Substitutions in a nanobody designed against an NTF2 family protein

Target, a nuclear transport factor 2 family protein from an Acidimicrobiia bacterium: MAAHVSDDFSNEHTSALGSPSRGKAAYQERLADFLATFSGLTYEAADIIVEGDRAVAAYVMRARVDGTPIEIQGIMRLTIRGGLIERRVDYFDSLTFLRQTGQA

Starting nanobody (VHH): QVQLQESGGGLVQAGGSLRLSCAVSGIRVSLALVYWYRQAPGKQRELVAIIHVNGGTKYADSAKGRFTISRDNTKNTVYLQMDNLKPEDTAVYYCNANLMFTDYWGQGTQVTVSS

This is the structural model for those sequences.
């Protein structure tokens, strides 16, 4: 079951705009470019583990990159506050991504 | 191994020009959000320019009208053309690429602008 993200949502990233910063605006900019790269993006949860305000979801991510279909198994770690996702960290095998997209 | 390697820095007189290159290996630069940052001694790292996956660009106020970010997908390289350089542009310049929310950094190239 997908949760809504909060207005102060963060995805743990290094700083992007001059000074180190996190926030919805910086995330939205990176998300826009991410969605431009990964078209038709879907996530299918294979397993979900919940403890308190934290959740871990094992997933299969499917998308197209330059028209090439990709399928990536990964894990997302979520912090949930007030029924919203406050923080998301993704872990995936980057070699699998690079091989499927022909990058070397 | 993803690698970003900056080059093209050096010493230049005020009013001069330099073209920085960020050569990328291990990922296709066309799939990434790419930034140029700079850091002068004793100052925080600051954004200079952005090039988006779709080719759109953004600039810090200090760079507008003087600097141009561009990308050559066949060479897998991002450039920063810096014109009308001023002493306050003196800094180490870094390129940064973000793909799948992962940041990759170069080691930087020194730009020194003398009066």
């Amino acid at each position: 079951m997908a949760a809504h993200v909060s207005d102060d949502f963060s995805n743990e990233h290094t700083s992007a705009l001059g000074s180190p910063s996190r926030g919805k605006a910086a995330y939205q900019e990176r998300l826009a470019d991410f969605l431009a790269t990964f078209s038709g993006l879907t996530y299918e949860a294979a397993d979900i583990i919940v403890e308190g305000d934290r959740a871990v979801a094992a997933y299969v991510m499917r998308a197209r990159v330059d028209g090439t279909p990709i399928e990536i198994q990964g894990i997302m770690r979520l912090t949930i506050r007030g029924g919203l996702i406050e923080r998301r960290v993704d872990y995936f095998d980057s070699l699998t991504f690079l091989r499927q997209t022909g990058q070397a | 191994q993803v690698q970003l390697q900056e080059s093209g820095g050096g010493l230049v007189q005020a009013g001069g020009s330099l073209r920085l290159s960020c050569a990328v290996s291990g990922i296709r630069v066309s799939l990434a959000l790419v930034y140029w940052y700079r850091q002068a001694p004793g100052k925080q790292r600051e954004l200079v320019a952005i090039i988006h996956v779709n080719g759109g660009t953004k600039y810090a106020d200090s760079a507008k009208g003087r600097f141009t970010i561009s990308r050559d997908n066949t060479k897998n390289t991002v450039y920063l053309q810096m014109d009308n350089l001023k002493p306050e542009d003196t800094a180490v310049y870094y390129c940064n690429a973000n793909l799948m929310f992962t940041d990759y950094w170069g080691q930087g190239t020194q730009v020194t602008v003398s009066s």

The site combined a hydrophobic patch (target F34, F38, M61, F92 and F97) with a helix bearing charged residues (target E29, R30 and D33). The nanobody's CDR3 covered the patch, CDR2 met the helix, and CDR1 reached from the helix to target D66 and Q103. Both chains are numbered sequentially, without an antibody numbering scheme, and every substitution is in the binder. All structures and binding effects described here were computed, and none was measured. Each mutant was made from and compared with the baseline, the best design up to that point.

(1) N98R/T102P was predicted to be a much weaker binder than the baseline. In CDR3, binder N98 had lain against target R30, while binder T102 had no lasting contact. The mutant could not be placed reliably on the target. Arginine may have been repelled by target R30, or proline may have distorted the loop, but the two effects were not separated.

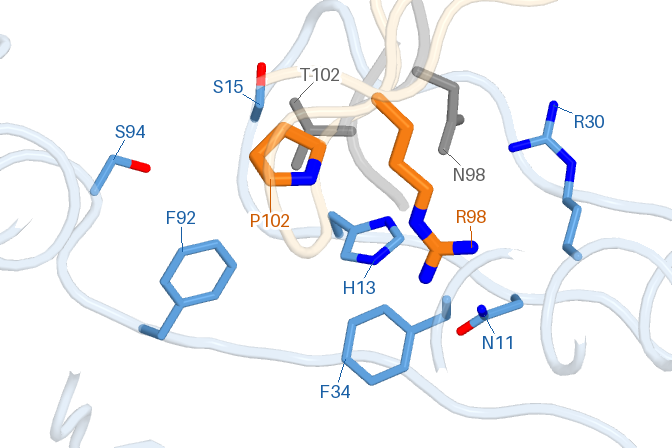
N98R/T102P near target H13, R30 and F92, with old side chains in gray, new ones in orange and target residues in blue. These views use one predicted model apiece and draw its polar contacts as dashes; the text goes by what most predictions agree on, which may be fewer bonds.

(2) Calculations indicated that R28K/F101I strongly disfavored complex formation. Binder R28, in CDR1, had formed a salt bridge with target D66 and hydrogen bonds to target T101 and Q103. Binder F101, in CDR3, had nestled among target H13, Y27, R30, L31 and F34. No dependable complex emerged. Lysine keeps the charge but offers fewer hydrogen bonds, and isoleucine lacks a broad ring, so either could have been responsible.

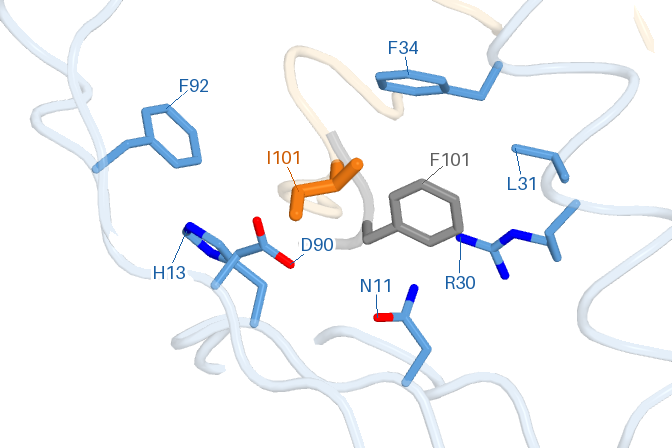
F101I beside target H13, R30, L31 and F34.

(3) Under I27E/L33M, predicted binding was far worse. In CDR1, binder I27 had only grazed target L98 and Q103, whereas binder L33 had rested on target R30 and D33. The mutant's placement was uncertain, leaving open whether the added negative charge or the longer methionine was at fault.

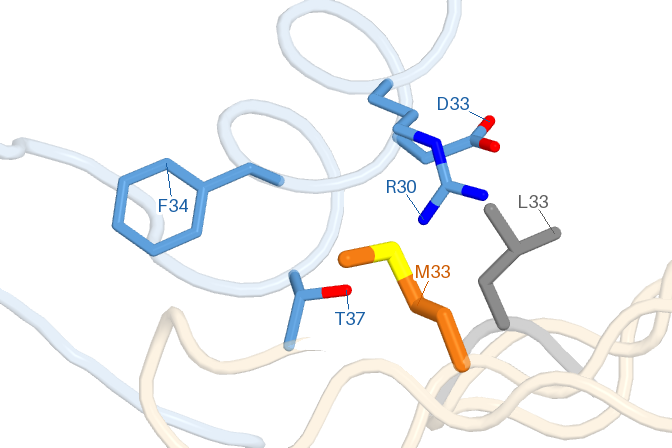
L33M beside target R30, D33, F34 and T37.

(4) T102I appeared detrimental to binding in the model. This CDR3 threonine had made no persistent contact with the target, yet replacing its hydroxyl with a hydrocarbon group left the binding mode unresolved. The contacts did not explain the loss.

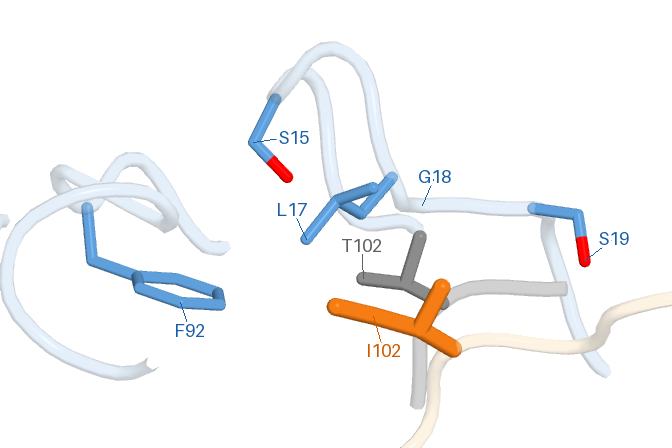
T102I near target S15, L17 and F92.

(5) Following L99S, the target was expected to be bound far less well than by the baseline. Binder L99, in CDR3, had packed against target F38 and F97, and the serine mutant had no well-defined position on the target. A small polar side chain probably could not cover these aromatic rings as leucine had.

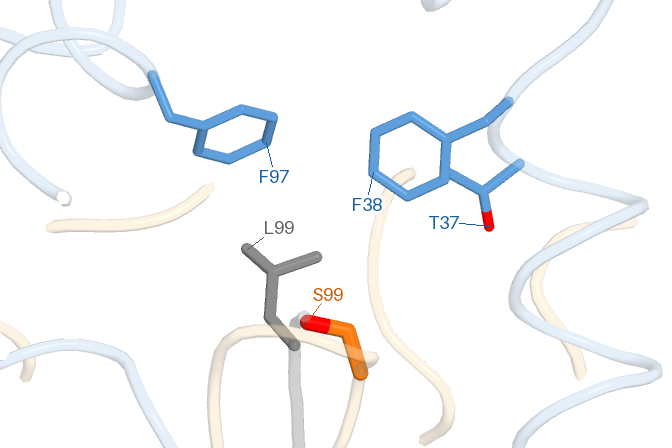
L99S beside target T37, F38 and F97.

(6) With H52L/D103F, predicted binding deteriorated sharply. Binder H52, in CDR2, had touched target E29 and D33 and hydrogen-bonded to the latter, while binder D103, in CDR3, had brushed target R30. No trustworthy arrangement was found. Both substitutions put nonpolar groups where polar ones had faced charges, a plausible cost that could not be assigned to either alone.

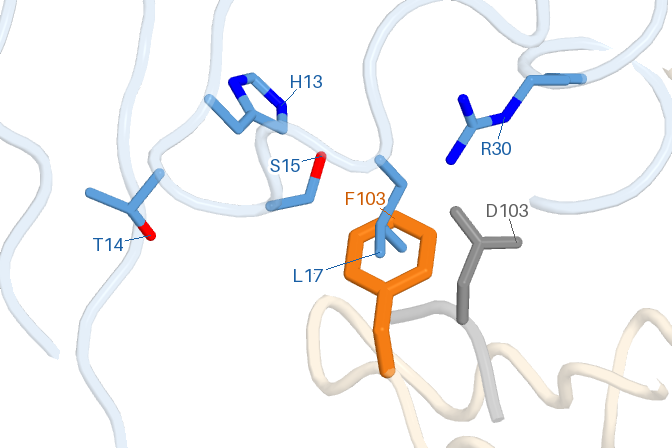
D103F near target H13, L17 and R30.

(7) M100L was a weaker predicted binder than the baseline. Binder M100 had reached from CDR3 into the pocket formed by target F34, F38, M61, F92 and F97. Leucine is similarly hydrophobic, but the mutant did not settle into a convincing complex. The pocket may have needed methionine's longer, unbranched chain.

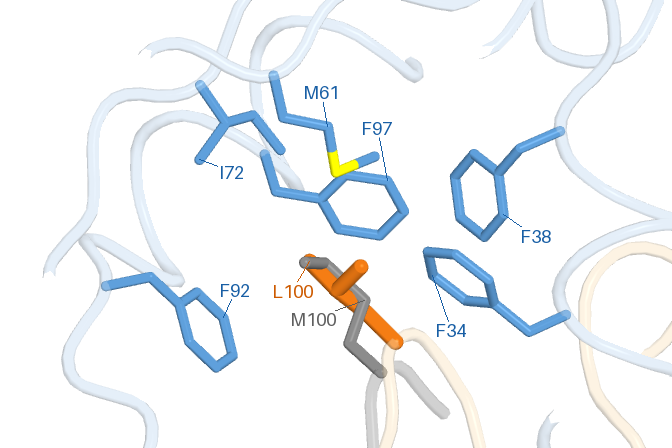
M100L among target F34, F38, M61, F92 and F97.

(8) Calculations indicated that F101W favored complex formation. Tryptophan kept the phenylalanine's neighbors, target H13, Y27, R30, L31 and F34, and the adjacent binder M100 gained contact with target I72. The larger ring probably filled the same space more completely and may have helped seat CDR3. This mutant became the baseline.

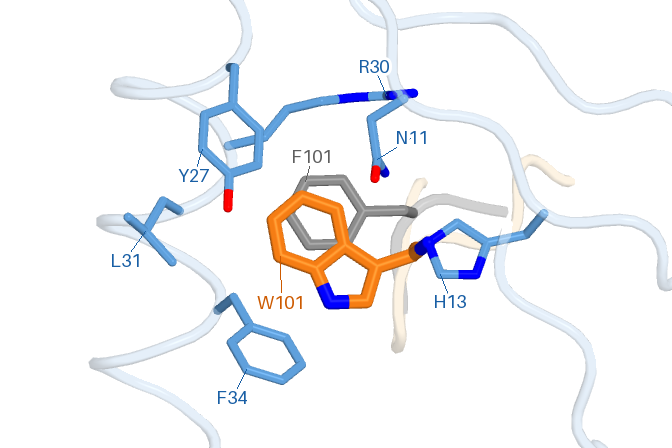
F101W among target H13, Y27, R30, L31 and F34.

(9) Under S30R/T57L, modelled binding was better. Binder S30, in CDR1, had lacked a stable partner, but arginine there formed a salt bridge with target D66. Binder position 57, in CDR2, made no regular contact as either threonine or leucine. The new charge pair was the likelier explanation, although neither substitution was tested alone. Both joined F101W in the baseline.

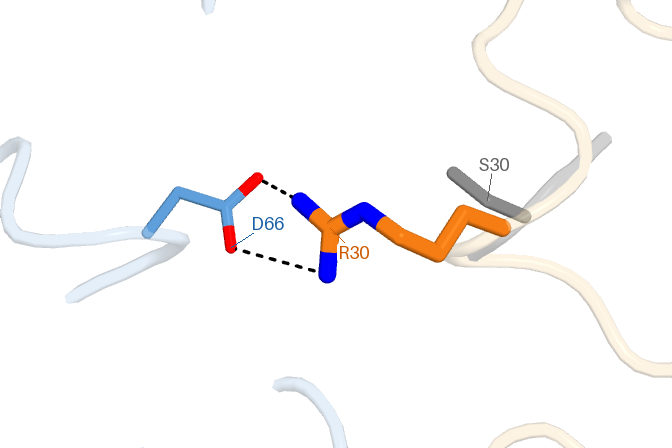
S30R beside target D66.

(10) L31I/L33V appeared highly detrimental to predicted binding. In CDR1, binder I31 retained the backbone hydrogen bond to target T37 and the packing on target V65, but no longer packed on T37. Binder V33 kept target D33 and lost target R30. Elsewhere, binder R28, H52 and M100 lost packing on target Q103, E29 and I72, respectively, while binder I27 gained target Q103 and binder T102 gained target L17. Branching close to the backbone may have shifted the loop and the surrounding interface.

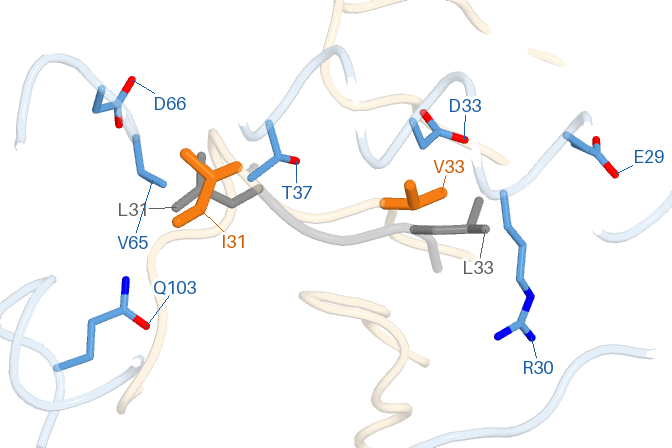
L31I/L33V near target R30, D33, T37 and V65.

(11) Following R28L/Y104S, the target was predicted to be bound far worse than by the baseline, and the complex could not be modelled with confidence. Leucine could not supply binder R28's salt bridge to target D66 or its side-chain hydrogen bonding. Binder Y104, in CDR3, had only skimmed target S94 and L98. Losing arginine seemed the more probable cause, but the paired change could not establish this.

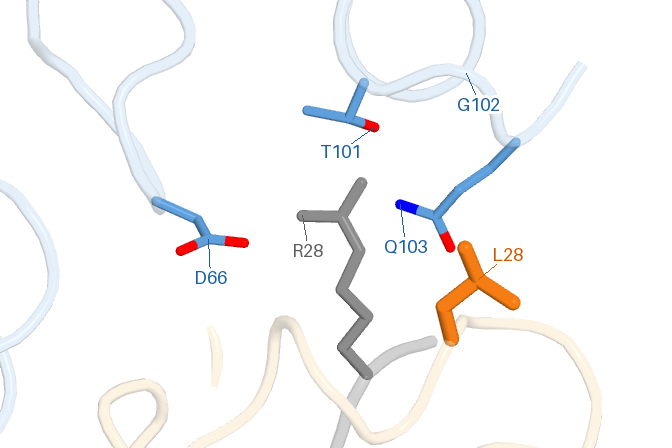
R28L near target D66, T101 and Q103.

(12) With T102I, now made on the updated baseline, predicted binding persisted essentially unchanged. Binder T102 had by then acquired a hydrogen bond to target S94, which isoleucine exchanged for packing on target F92 and S94. The contrast with mutant 4 suggested that tolerance here depended on the rest of the interface. Threonine was retained.

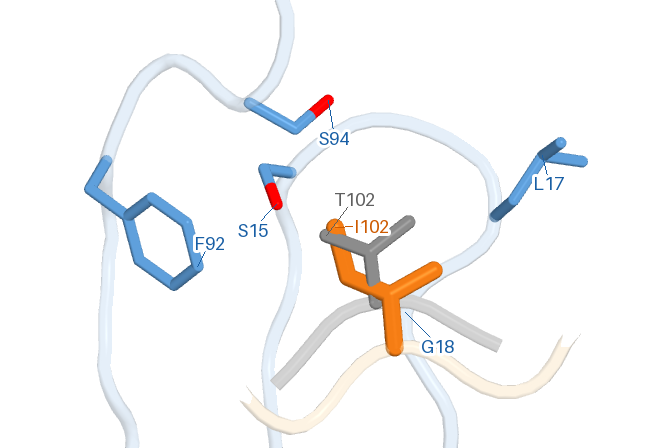
T102I near target L17, F92 and S94.

(13) M100I was predicted to be a much weaker binder than the baseline. Isoleucine still touched target F38, F92 and F97, but lost methionine's contacts with target M61 and I72. Together with M100L, this suggested that hydrophobicity alone was insufficient and that the side chain also needed reach.

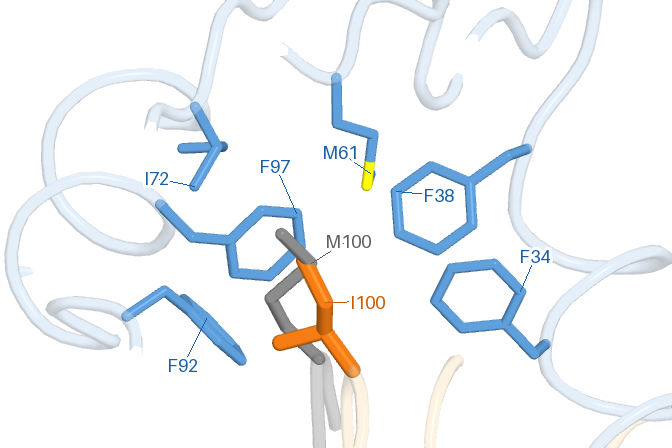
M100I among target F38, M61, I72, F92 and F97.

(14) Calculations indicated that L31R strongly disfavored complex formation. Binder L31 had packed on target T37 and V65, with its backbone hydrogen-bonded to T37. The mutant yielded no credible docking arrangement. Although target D66 lay nearby, a long, charged side chain was probably ill suited to this snug, largely nonpolar spot.

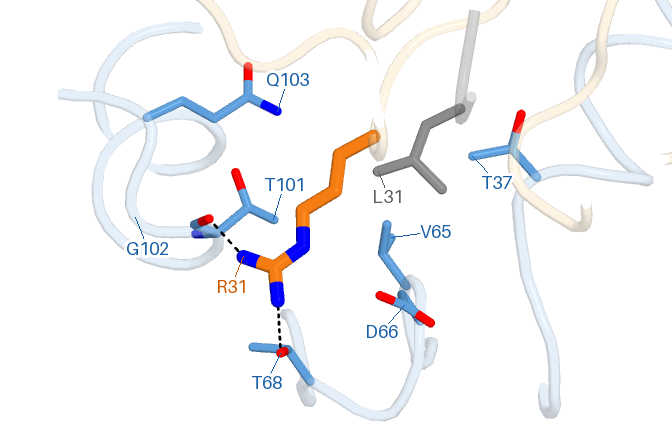
L31R near target T37, V65 and D66.

(15) Under I50V, computed binding was far worse. Binder I50, in CDR2, had made only marginal contact with target E29, yet removing a single methylene group left the binder's orientation in doubt. The contacts did not account for so large an effect, though isoleucine may have supported the nanobody's own binding surface.

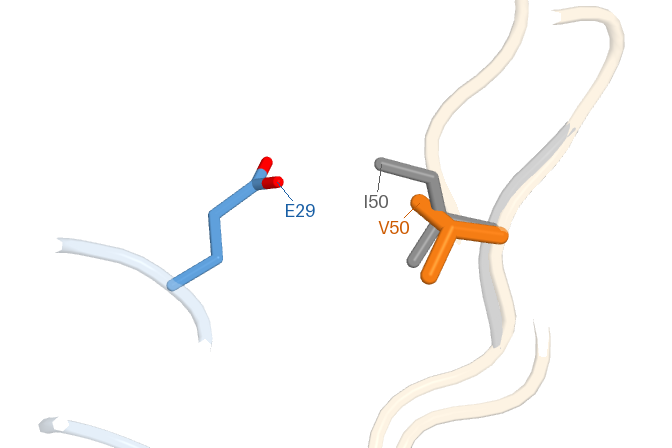
I50V beside target E29, with the mutant laid onto the earlier design's pose.

(16) L33G/N54R appeared highly beneficial to predicted binding. Glycine gave up binder L33's packing on target R30 and only grazed target D33. In CDR2, binder R54 lay against target A36, where asparagine had found no steady partner. Binder Y35 now packed on target R30, framework residue Y37 hydrogen-bonded to that arginine, and binder I27 met target Q103, while binder T102 lost its hydrogen bond to target S94. Removing the leucine may have let the helix approach the nanobody more closely, but neither substitution could be credited alone. Both were kept.

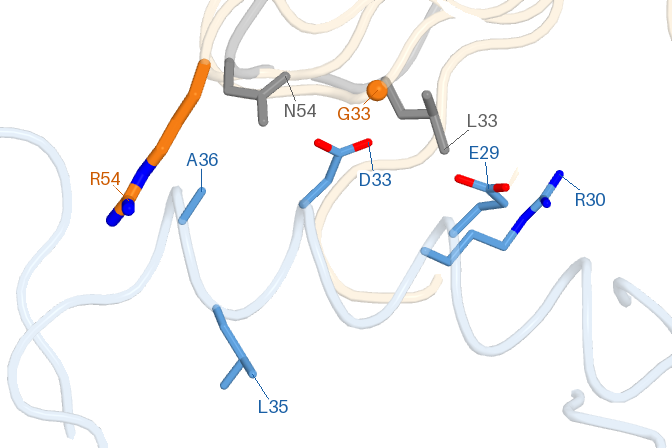
L33G/N54R beside target E29, R30, D33 and A36.

The best design overall was this last mutant, which carried S30R/L33G/N54R/T57L/F101W. It had a confidently modelled interface and was predicted to bind far better than the starting nanobody.

Final sequence: QVQLQESGGGLVQAGGSLRLSCAVSGIRVRLAGVYWYRQAPGKQRELVAIIHVRGGLKYADSAKGRFTISRDNTKNTVYLQMDNLKPEDTAVYYCNANLMWTDYWGQGTQVTVSS

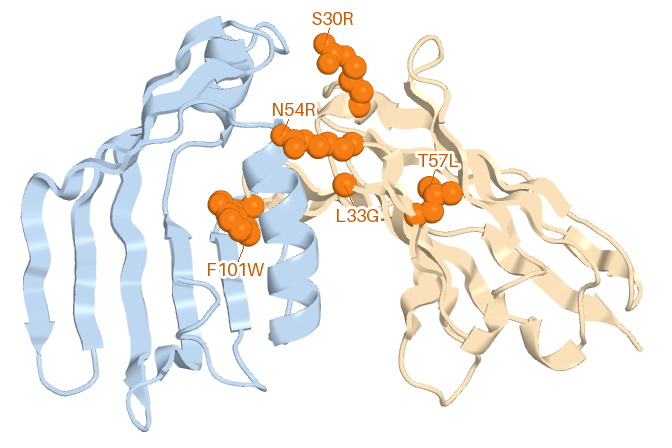
The final complex, with the target in pale blue, the binder in pale orange and side chains that differ from the start as orange spheres.

For this target, the predictions favored a hydrophobic CDR3 core: leucine at binder position 99 against target F38 and F97, long and flexible methionine at 100 reaching target M61 and I72, and tryptophan at 101 against target Y27, R30, L31 and F34. In CDR1, they favored leucine at 31 against target T37 and V65, with arginines at 28 and 30. In the final model, binder R28 bonded to target T101 and Q103, and binder R30 held the salt bridge to target D66.

The charged helix was best served by polar partners. Target R30 formed hydrogen bonds with binder Y37 and N96 and a salt bridge with binder D103. Binder H52 bonded to target E29 and D33, and binder K58 paired with target E29. Glycine at binder position 33 and arginine at 54 were favored as a pair.

The predictions argued against a small polar residue at binder position 99, branched replacements at 100, arginine at 31 and valine at 50. Replacing binder R28 or H52 also fared poorly, although those substitutions were only examined alongside others.